Client: A glutamate sits right beside greasy side chains on one helix of this target, a phosphotransferase system HPr family protein from Electrothrix. How does my 80-residue minibinder meet it?

The target is: MKTVSWESTVTNPNGVHCRVAERLIKVIDEYEATVQIIDRGPPIDCTSILELLSLALVQGSRVRFTAQGLDAEQVVAAVEQVLSEPEPSEPEPHQNSPAQIQVQPEALKE

The starting design is: SNFKYKYRFTVSYIHKKWKFTVIFLSPSDDKDDSAMFIIAVHLGIDPDDFETPEEMADAIVEQLKAEGKENVSVTPERLQ

A model of the two together, with the target as the first chain:
């Protein structure tokens, strides 16, 4: 079982909005790896569309990932590709996707 | 969705001792990037199955609870 950690920069003009978040989840699903975003509050599982959107990642955001699994090393390139490629159909200059997305992580216990 | 008005959905839940809040619109202002289409694909919920935003909100609540999320709340608010 391999574990890797790396940092990516979001270069998509519109950030990680709904379509990018879904594409990230679907691409990762093709690999035998568990991928999480860390160092932005709680660990965010890259299988949860709502948690990904709650991060409100914009162009230029630096994001640290971990991957664990048989395909941990292979999934790195796939994630980098998703975060760096513009979508073909919608160069939309939004702060985020059409939905307002806020991240409000609150620790409930010590 | 076939809602007569535009709604803002506020989703909150607790997961692993953290509270998350996500806000989206339905119908979306952007036909090509509807948050409701994304939710439908990921949650297995068809927005066209609901006559009211409250019914869709209840379905999202049940799905998130089934995924193990705690303290789930989904509240639609009508916009003009």
């Amino acid at each position: 079982m391999k574990t890797v950690s790396w940092e990516s920069t979001v270069t998509n003009p519109n950030g990680v909005h709904c379509r990018v978040a879904e594409r990230l989840i679907k691409v990762i699903d093709e690999y035998e790896a568990t991928v999480q975003i860390i160092d932005r509050g709680p660990p965010i599982d890259c299988t949860s569309i709502l948690e990904l959107l709650s991060l409100a990642l914009v162009q230029g955001s630096r994001v640290r990932f971990t991957a664990q699994g048989l395909d941990a090393e292979q999934v790195v390139a796939a994630v980098e590709q998703v975060l760096s490629e513009p979508e073909p159909s919608e160069p939309e200059p939004h702060q985020n996707s059409p939905a307002q997305i806020q991240v409000q992580p609150e620790a409930l216990k010590e | 969705s076939n809602f007569k008005y535009k709604y803002r959905f506020t989703v909150s839940y607790i997961h692993k001792k953290w509270k998350f809040t996500v806000i989206f619109l339905s119908p979306s202002d952007d036909k090509d990037d509807s948050a409701m289409f994304i939710i439908a694909v990921h949650l297995g919920i068809d927005p066209d199955d609901f006559e009211t935003p409250e019914e869709m909100a209840d379905a999202i609540v049940e799905q998130l609870k089934a995924e193990g999320k705690e303290n789930v709340s989904v509240t639609p608010e009508r916009l003009q």

Consultant: Every structure and binding effect here is computed, and none of these binders has been made or tested. That glutamate, target Glu51, takes a hydrogen bond from binder Tyr13. Binder Phe20 lies against target Ile44 and Glu51, while the binder's first helix covers target Cys18, Glu22, Ile25 and Ile49.

Client: With that as the working design, how would the binder mutation Lys16His change engagement?

Consultant: Predicted engagement stays about the same. This loop position trades a glancing contact with target Gln36 for one with Pro42, and the working design keeps its lysine.

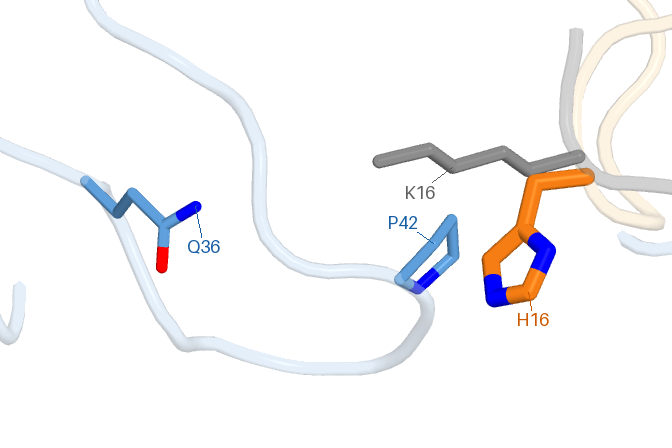
Lys16His near target Gln36 and Pro42, with the old side chain gray, the new one orange and target residues blue. Dashes in these pictures mark polar contacts in a single prediction; the text goes by what most predictions agree on, which may be fewer bonds.

Client: Does Tyr13Lys tighten or loosen the complex?

Consultant: It loosens the modelled complex. Tyrosine reaches from the first strand to target Glu51, whereas the lysine candidate cannot be placed reliably. Opposite charge alone seems a poor replacement for the ring and its hydroxyl.

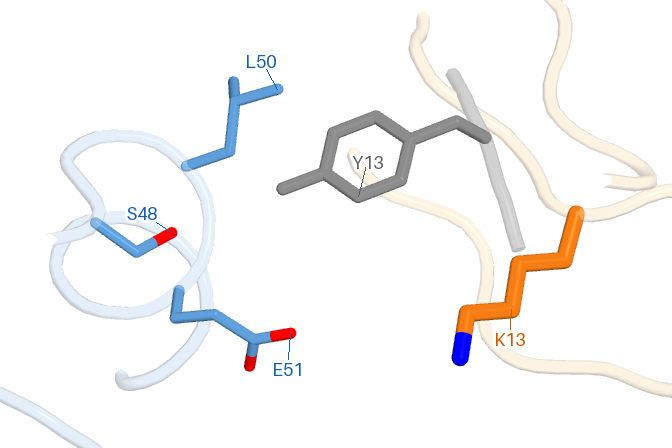
Tyr13Lys beside target Ser48, Leu50 and Glu51.

Client: Is Tyr13Ser expected to keep, gain or lose binding?

Consultant: It is predicted to lose binding, with no dependable placement on the target. Serine retains a hydroxyl but is probably too short to deliver it to target Glu51.

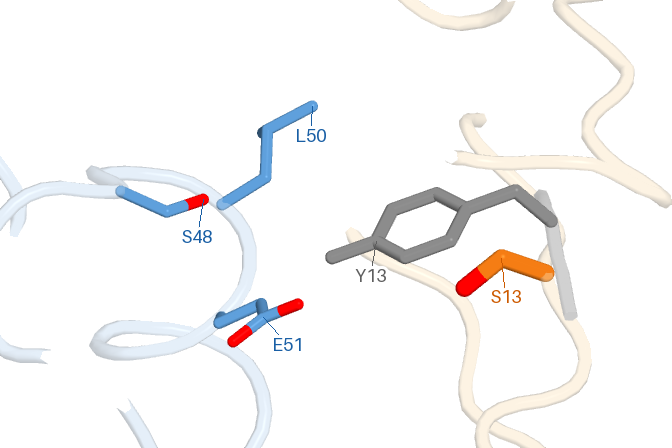
Tyr13Ser beside target Ser48, Leu50 and Glu51.

Client: Is Ile23Gln + Ile39Pro a gain in affinity?

Consultant: No, predicted affinity falls. Binder Ile23, in the second strand, skims target residues 99 to 102, and binder Ile39 skims target Ile49 and Leu50. The candidate's placement is uncertain. Proline may disrupt the first helix, but the mutations' effects cannot be separated.

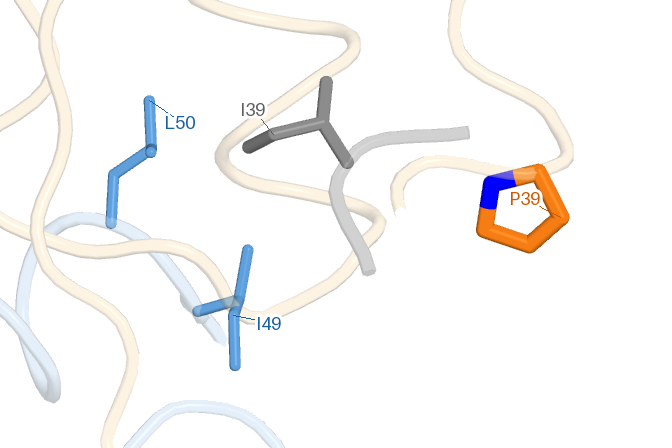
Ile39Pro laid onto the working design's pose, near target Ile49 and Leu50.

Client: Is Ile23Thr + Asp33Glu neutral for binding?

Consultant: Yes, roughly neutral in the prediction. Binder Thr23 forms a backbone hydrogen bond with target Gln102, without evident benefit, and loop position 33 has no lasting target contact either way. The starting sequence remains the working design.

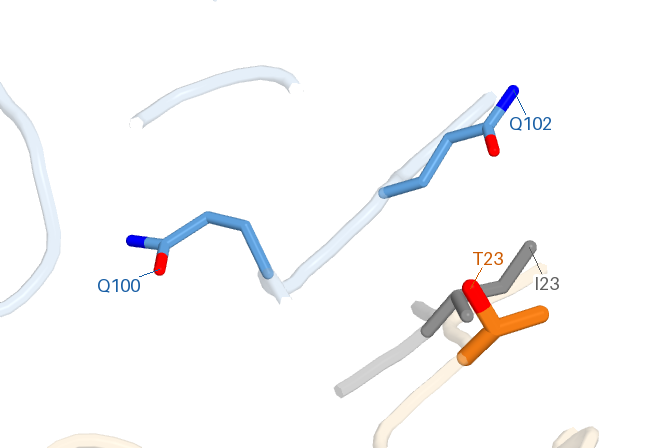
Ile23Thr alongside target Gln100 and Gln102.

Client: How would Lys17Gly + Ile23Thr change engagement?

Consultant: It strengthens predicted engagement and becomes the working design. Binder loop position 17 gives up its backbone hydrogen bond to target Leu108, and binder Thr23 only brushes target residues 101 to 103. Elsewhere, binder Val11 and Phe24 settle against target Leu50 and Leu53 respectively, and binder His42 hydrogen-bonds to the backbone of target Thr47, though some packing against target Glu22 and Glu106 goes. Glycine may ease the turn between the strands, but neither mutation is tried alone.

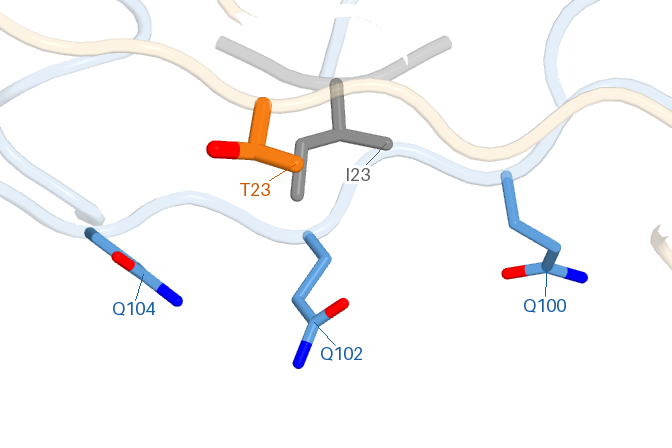
Ile23Thr alongside target Gln100, Gln102 and Gln104.

Client: Does Tyr13Gly tighten or loosen this complex?

Consultant: It greatly loosens the modelled complex. The tyrosine rests on target Leu50 while bonding to Glu51, and with glycine no trustworthy arrangement emerges. Removing the side chain probably costs both interactions and may also weaken the strand.

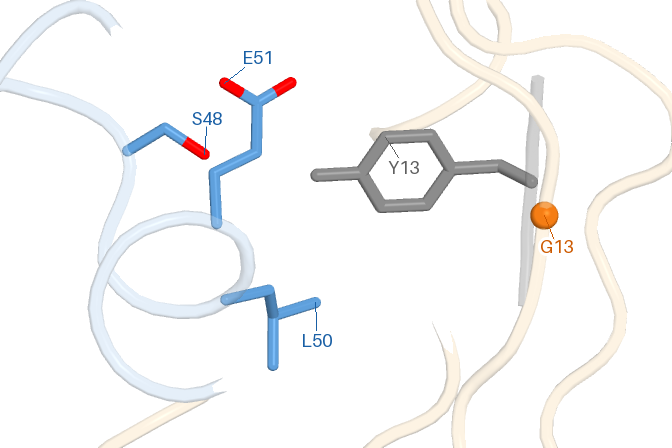
Tyr13Gly beside target Ser48, Leu50 and Glu51.

Client: Should Lys16Phe + Lys19Gln keep, gain or lose binding?

Consultant: It is expected to keep binding, and is not carried forward. Binder Phe16 finds no stable partner, while position 19, in the second strand, exchanges packing against target Glu106 for a backbone hydrogen bond with it.

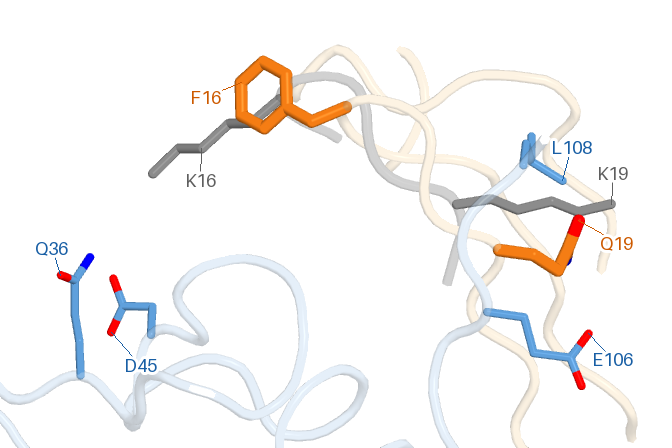
Lys16Phe + Lys19Gln with target Gln36, Asp45, Glu106 and Leu108.

Client: Is Lys19His a gain-of-affinity mutation?

Consultant: No, computed affinity is about unchanged. Histidine only grazes target Gln104, Glu106 and Leu108, so the lysine's closer contact with Glu106 appears dispensable.

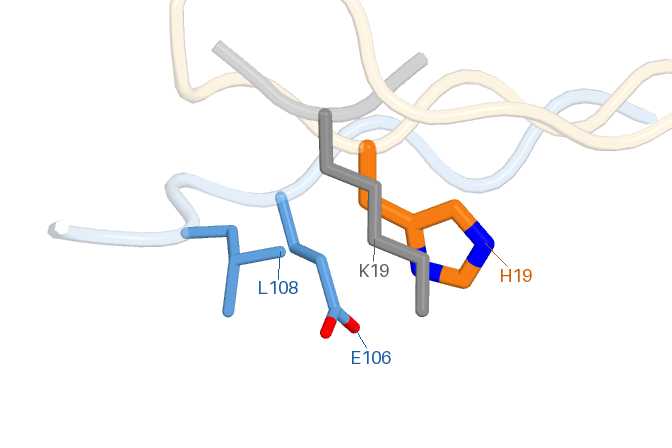
Lys19His near target Glu106 and Leu108.

Client: Is Thr23Val + Asp32Asn a neutral change?

Consultant: Yes, it is predicted to be about neutral. Valine resembles threonine in shape and makes the same light contacts with target residues 101 to 103, suggesting the hydroxyl matters little here. Binder Asn32, in a loop, adds only a faint contact with target His94.

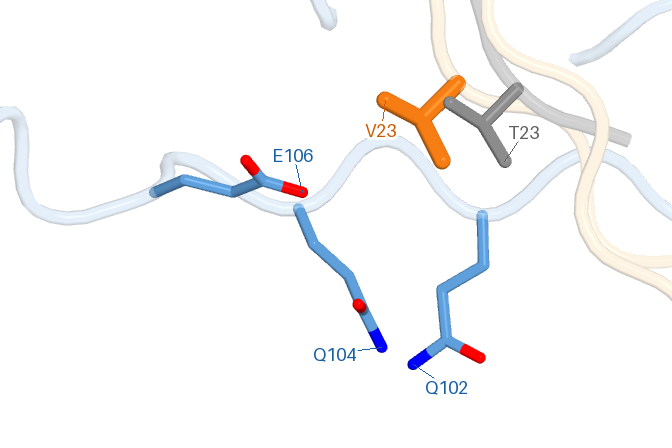
Thr23Val alongside target Gln102, Gln104 and Glu106.

Client: How would Lys19Asn change engagement?

Consultant: Modelled engagement hardly moves, so the working design stands. Packing against target Glu106 gives way to slight contacts with Gln104 and Pro105. Binder Gly17 gains a backbone hydrogen bond to target Leu108 while binder His42 loses its bond to target Thr47, changes that may offset each other.

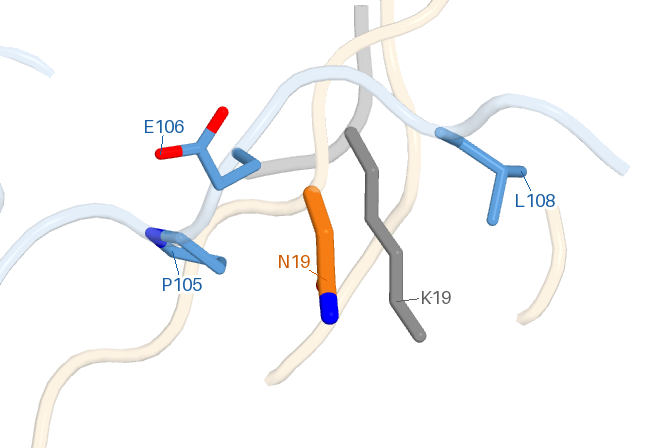
Lys19Asn near target Pro105, Glu106 and Leu108.

Client: Does Tyr5Asp + Phe20Glu tighten or loosen the complex?

Consultant: It loosens the modelled complex severely, leaving no credible bound arrangement. Binder Tyr5, in a loop, only skirts target Pro98 and Ala99, but binder Phe20, in the second strand, presses against target Pro42, Ile44 and Glu51. Glutamate there would put a negative charge on a greasy patch beside another acid. That is the likelier cause, though neither mutation is isolated.

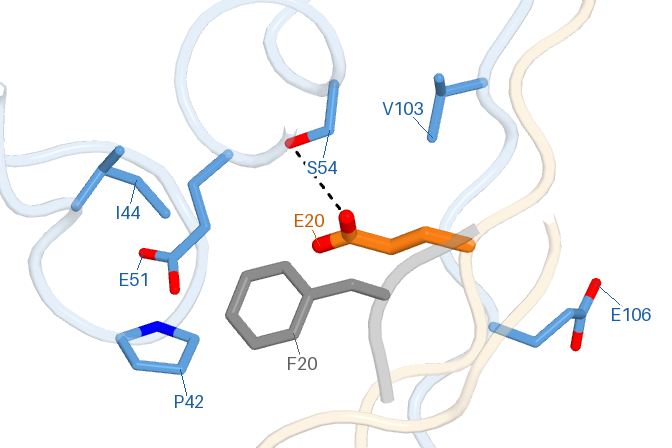
Phe20Glu among target Pro42, Ile44, Glu51 and Ser54.

Client: Is Trp18Arg expected to keep, gain or lose binding?

Consultant: It is predicted to gain a great deal, and this candidate becomes the working design. Tryptophan, in the second strand, lies against target Gly41, Pro42, Ala107 and Lys109. Arginine forms a salt bridge with target Asp39, hydrogen-bonds to the backbone of Pro42, and rests along Pro42 and Ile44. Its long stem and charged tip seem to suit a target loop that is both greasy and acidic. The binder also shifts, bringing its Phe20 against target Ser54 and its Ile38 against target Glu22, while its Val11 and Phe24 ease away from target Leu50 and Leu53.

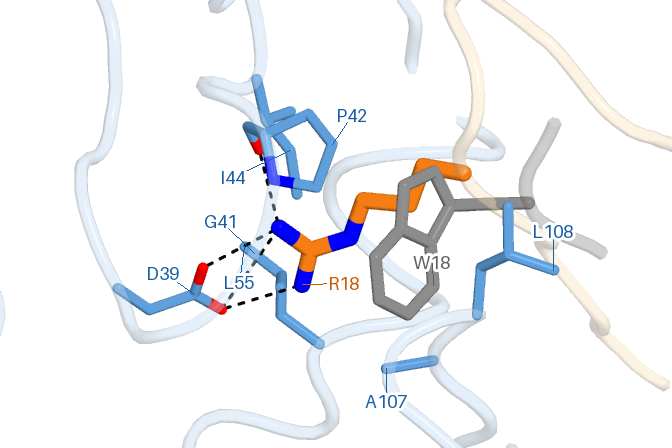
Trp18Arg with target Asp39, Gly41, Pro42 and Ile44.

Client: Does Arg18Gly + His42Ile bring a gain in affinity?

Consultant: No, predicted affinity drops steeply, and the candidate has no reliable position on the target. Glycine removes the side chain that pairs with target Asp39, while isoleucine replaces a first-helix histidine nestled against target Glu22, Ile25 and Ile49. Either change, or both, could be responsible.

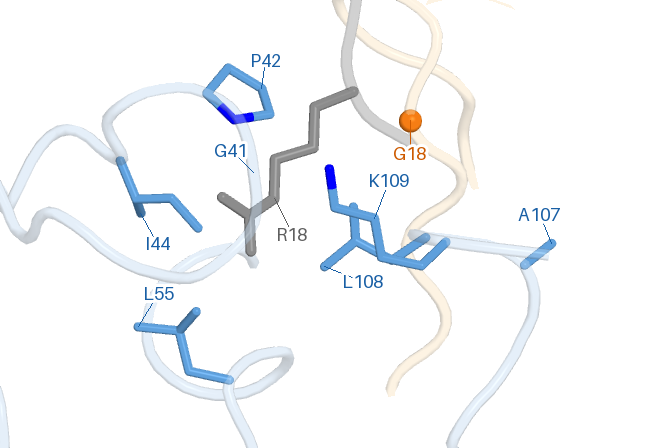
Arg18Gly near target Gly41, Pro42, Ile44 and Leu55.

Client: Is Lys19Pro neutral as far as binding goes?

Consultant: No, it is predicted to be highly detrimental. The lysine now leans on target Leu108, and with proline no convincing complex appears. Glutamine, histidine and asparagine are tolerated here in the previous working design, so the backbone is the likely problem. Proline lacks an amide hydrogen and fits poorly in a strand, which could displace binder Arg18 and Phe20 on either side.

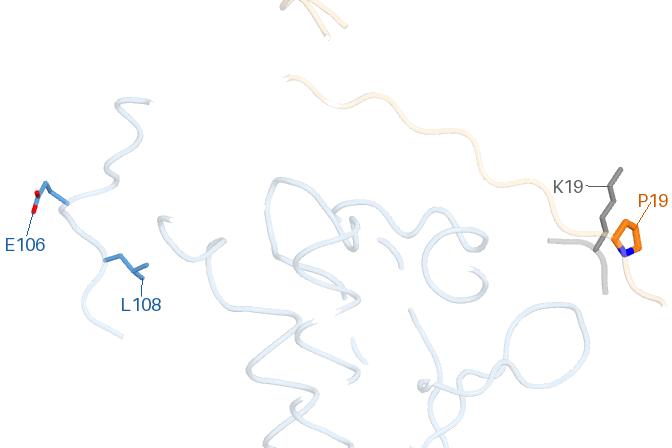
Lys19Pro near target Glu106 and Leu108.

Client: How would His15Tyr change engagement?

Consultant: It leaves predicted engagement much the same, and the histidine stays. This first-strand position loses its hydrogen bond to target Glu51, but binder Lys69 picks up a salt bridge with that glutamate, which may compensate.

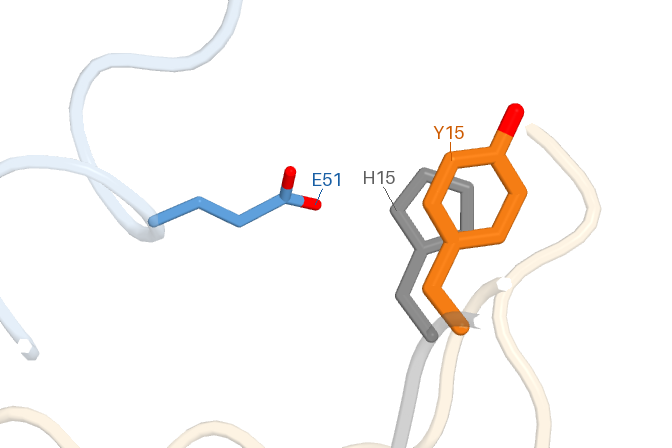
His15Tyr beside target Glu51.

Client: Does Val11Gly tighten or loosen the complex?

Consultant: It makes the modelled complex far looser, with no placement to rely on. The valine has only a light contact with target Leu50, too little to explain such a loss. Valine favors strands and glycine is flexible, so the mutation may unsettle the first strand, which carries binder Tyr13.

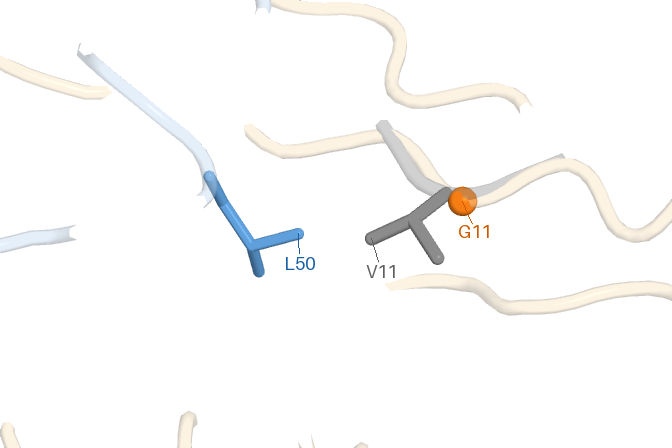
Val11Gly laid onto the working design's pose, near target Leu50.

Client: Should Gly17Trp keep, gain or lose binding?

Consultant: It is expected to lose binding. Both residues merely brush target Pro42, so the local contacts do not explain it. Farther off, binder His15 loses its hydrogen bond to target Glu51 and binder His42 leaves target Glu22, although binder Lys69 gains a salt bridge with target Glu51. A bulky residue may strain the turn.

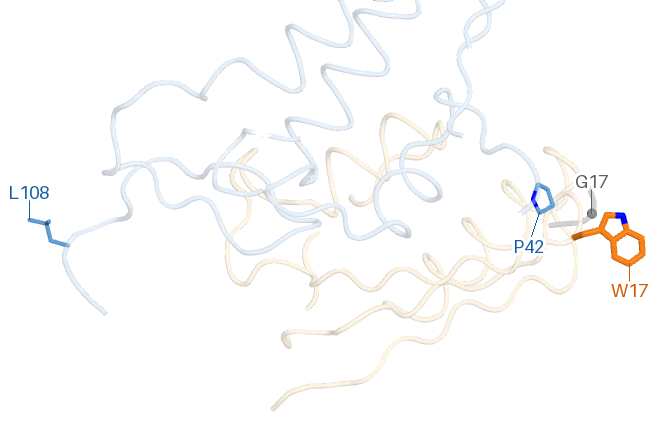
Gly17Trp near target Pro42 and Leu108.

Client: Is Asp33Pro a neutral change?

Consultant: Yes, predicted binding is about level, although the binder shifts on the target, and the working design is retained. Aspartate only grazes target Gln95, and proline has no consistent partner. This loop position probably accepts proline because it contributes little to the interface.

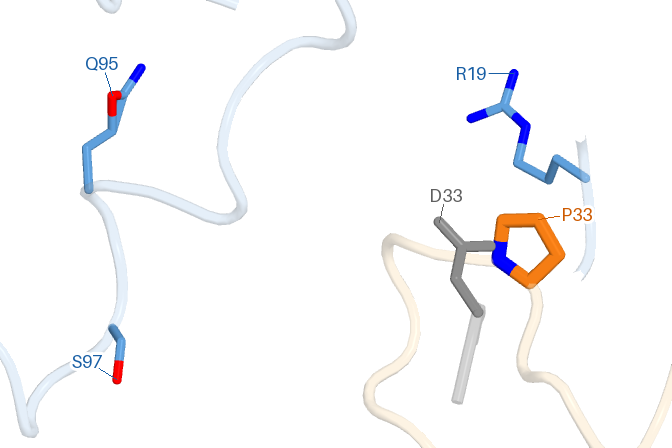
Asp33Pro with target Arg19, Gln95 and Ser97.

Client: Which design comes out best overall?

Consultant: The one carrying Lys17Gly + Trp18Arg + Ile23Thr, which is predicted to bind far better than the start and has a confidently modelled interface.

Its sequence is: SNFKYKYRFTVSYIHKGRKFTVTFLSPSDDKDDSAMFIIAVHLGIDPDDFETPEEMADAIVEQLKAEGKENVSVTPERLQ

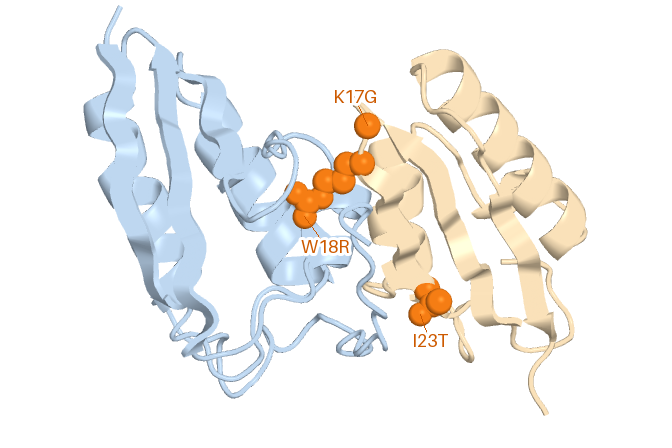
The whole final complex, with the target pale blue, the binder pale orange and the side chains that differ from the start as orange spheres.

Client: So what does this target want from a binder?

Consultant: The predictions favor tyrosine at binder position 13, covering target Leu50 and bonding to Glu51, and arginine at binder position 18, reaching target Asp39 along Pro42 and Ile44. In the best design, binder Phe20, Val22, Ile39, Leu43 and Leu64 form a hydrophobic surface over target Ile44, Leu50 and Leu53, while binder Ala35, Ile38 and His42 cover the target helix bearing Cys18, Glu22 and Ile25. None of those surrounding positions is varied alone, so their individual weight is uncertain.

The predictions also favor keeping valine at binder position 11 and the pairing of Gly17 with Thr23, while positions 16, 19, 32 and 33 allow some variety. They argue against lysine, serine or glycine at 13, glycine at 11, tryptophan at 17 and proline at 19. Less certainly, because each comes with a second mutation, they disfavor glycine at 18, an acid at 20 and proline in the first helix.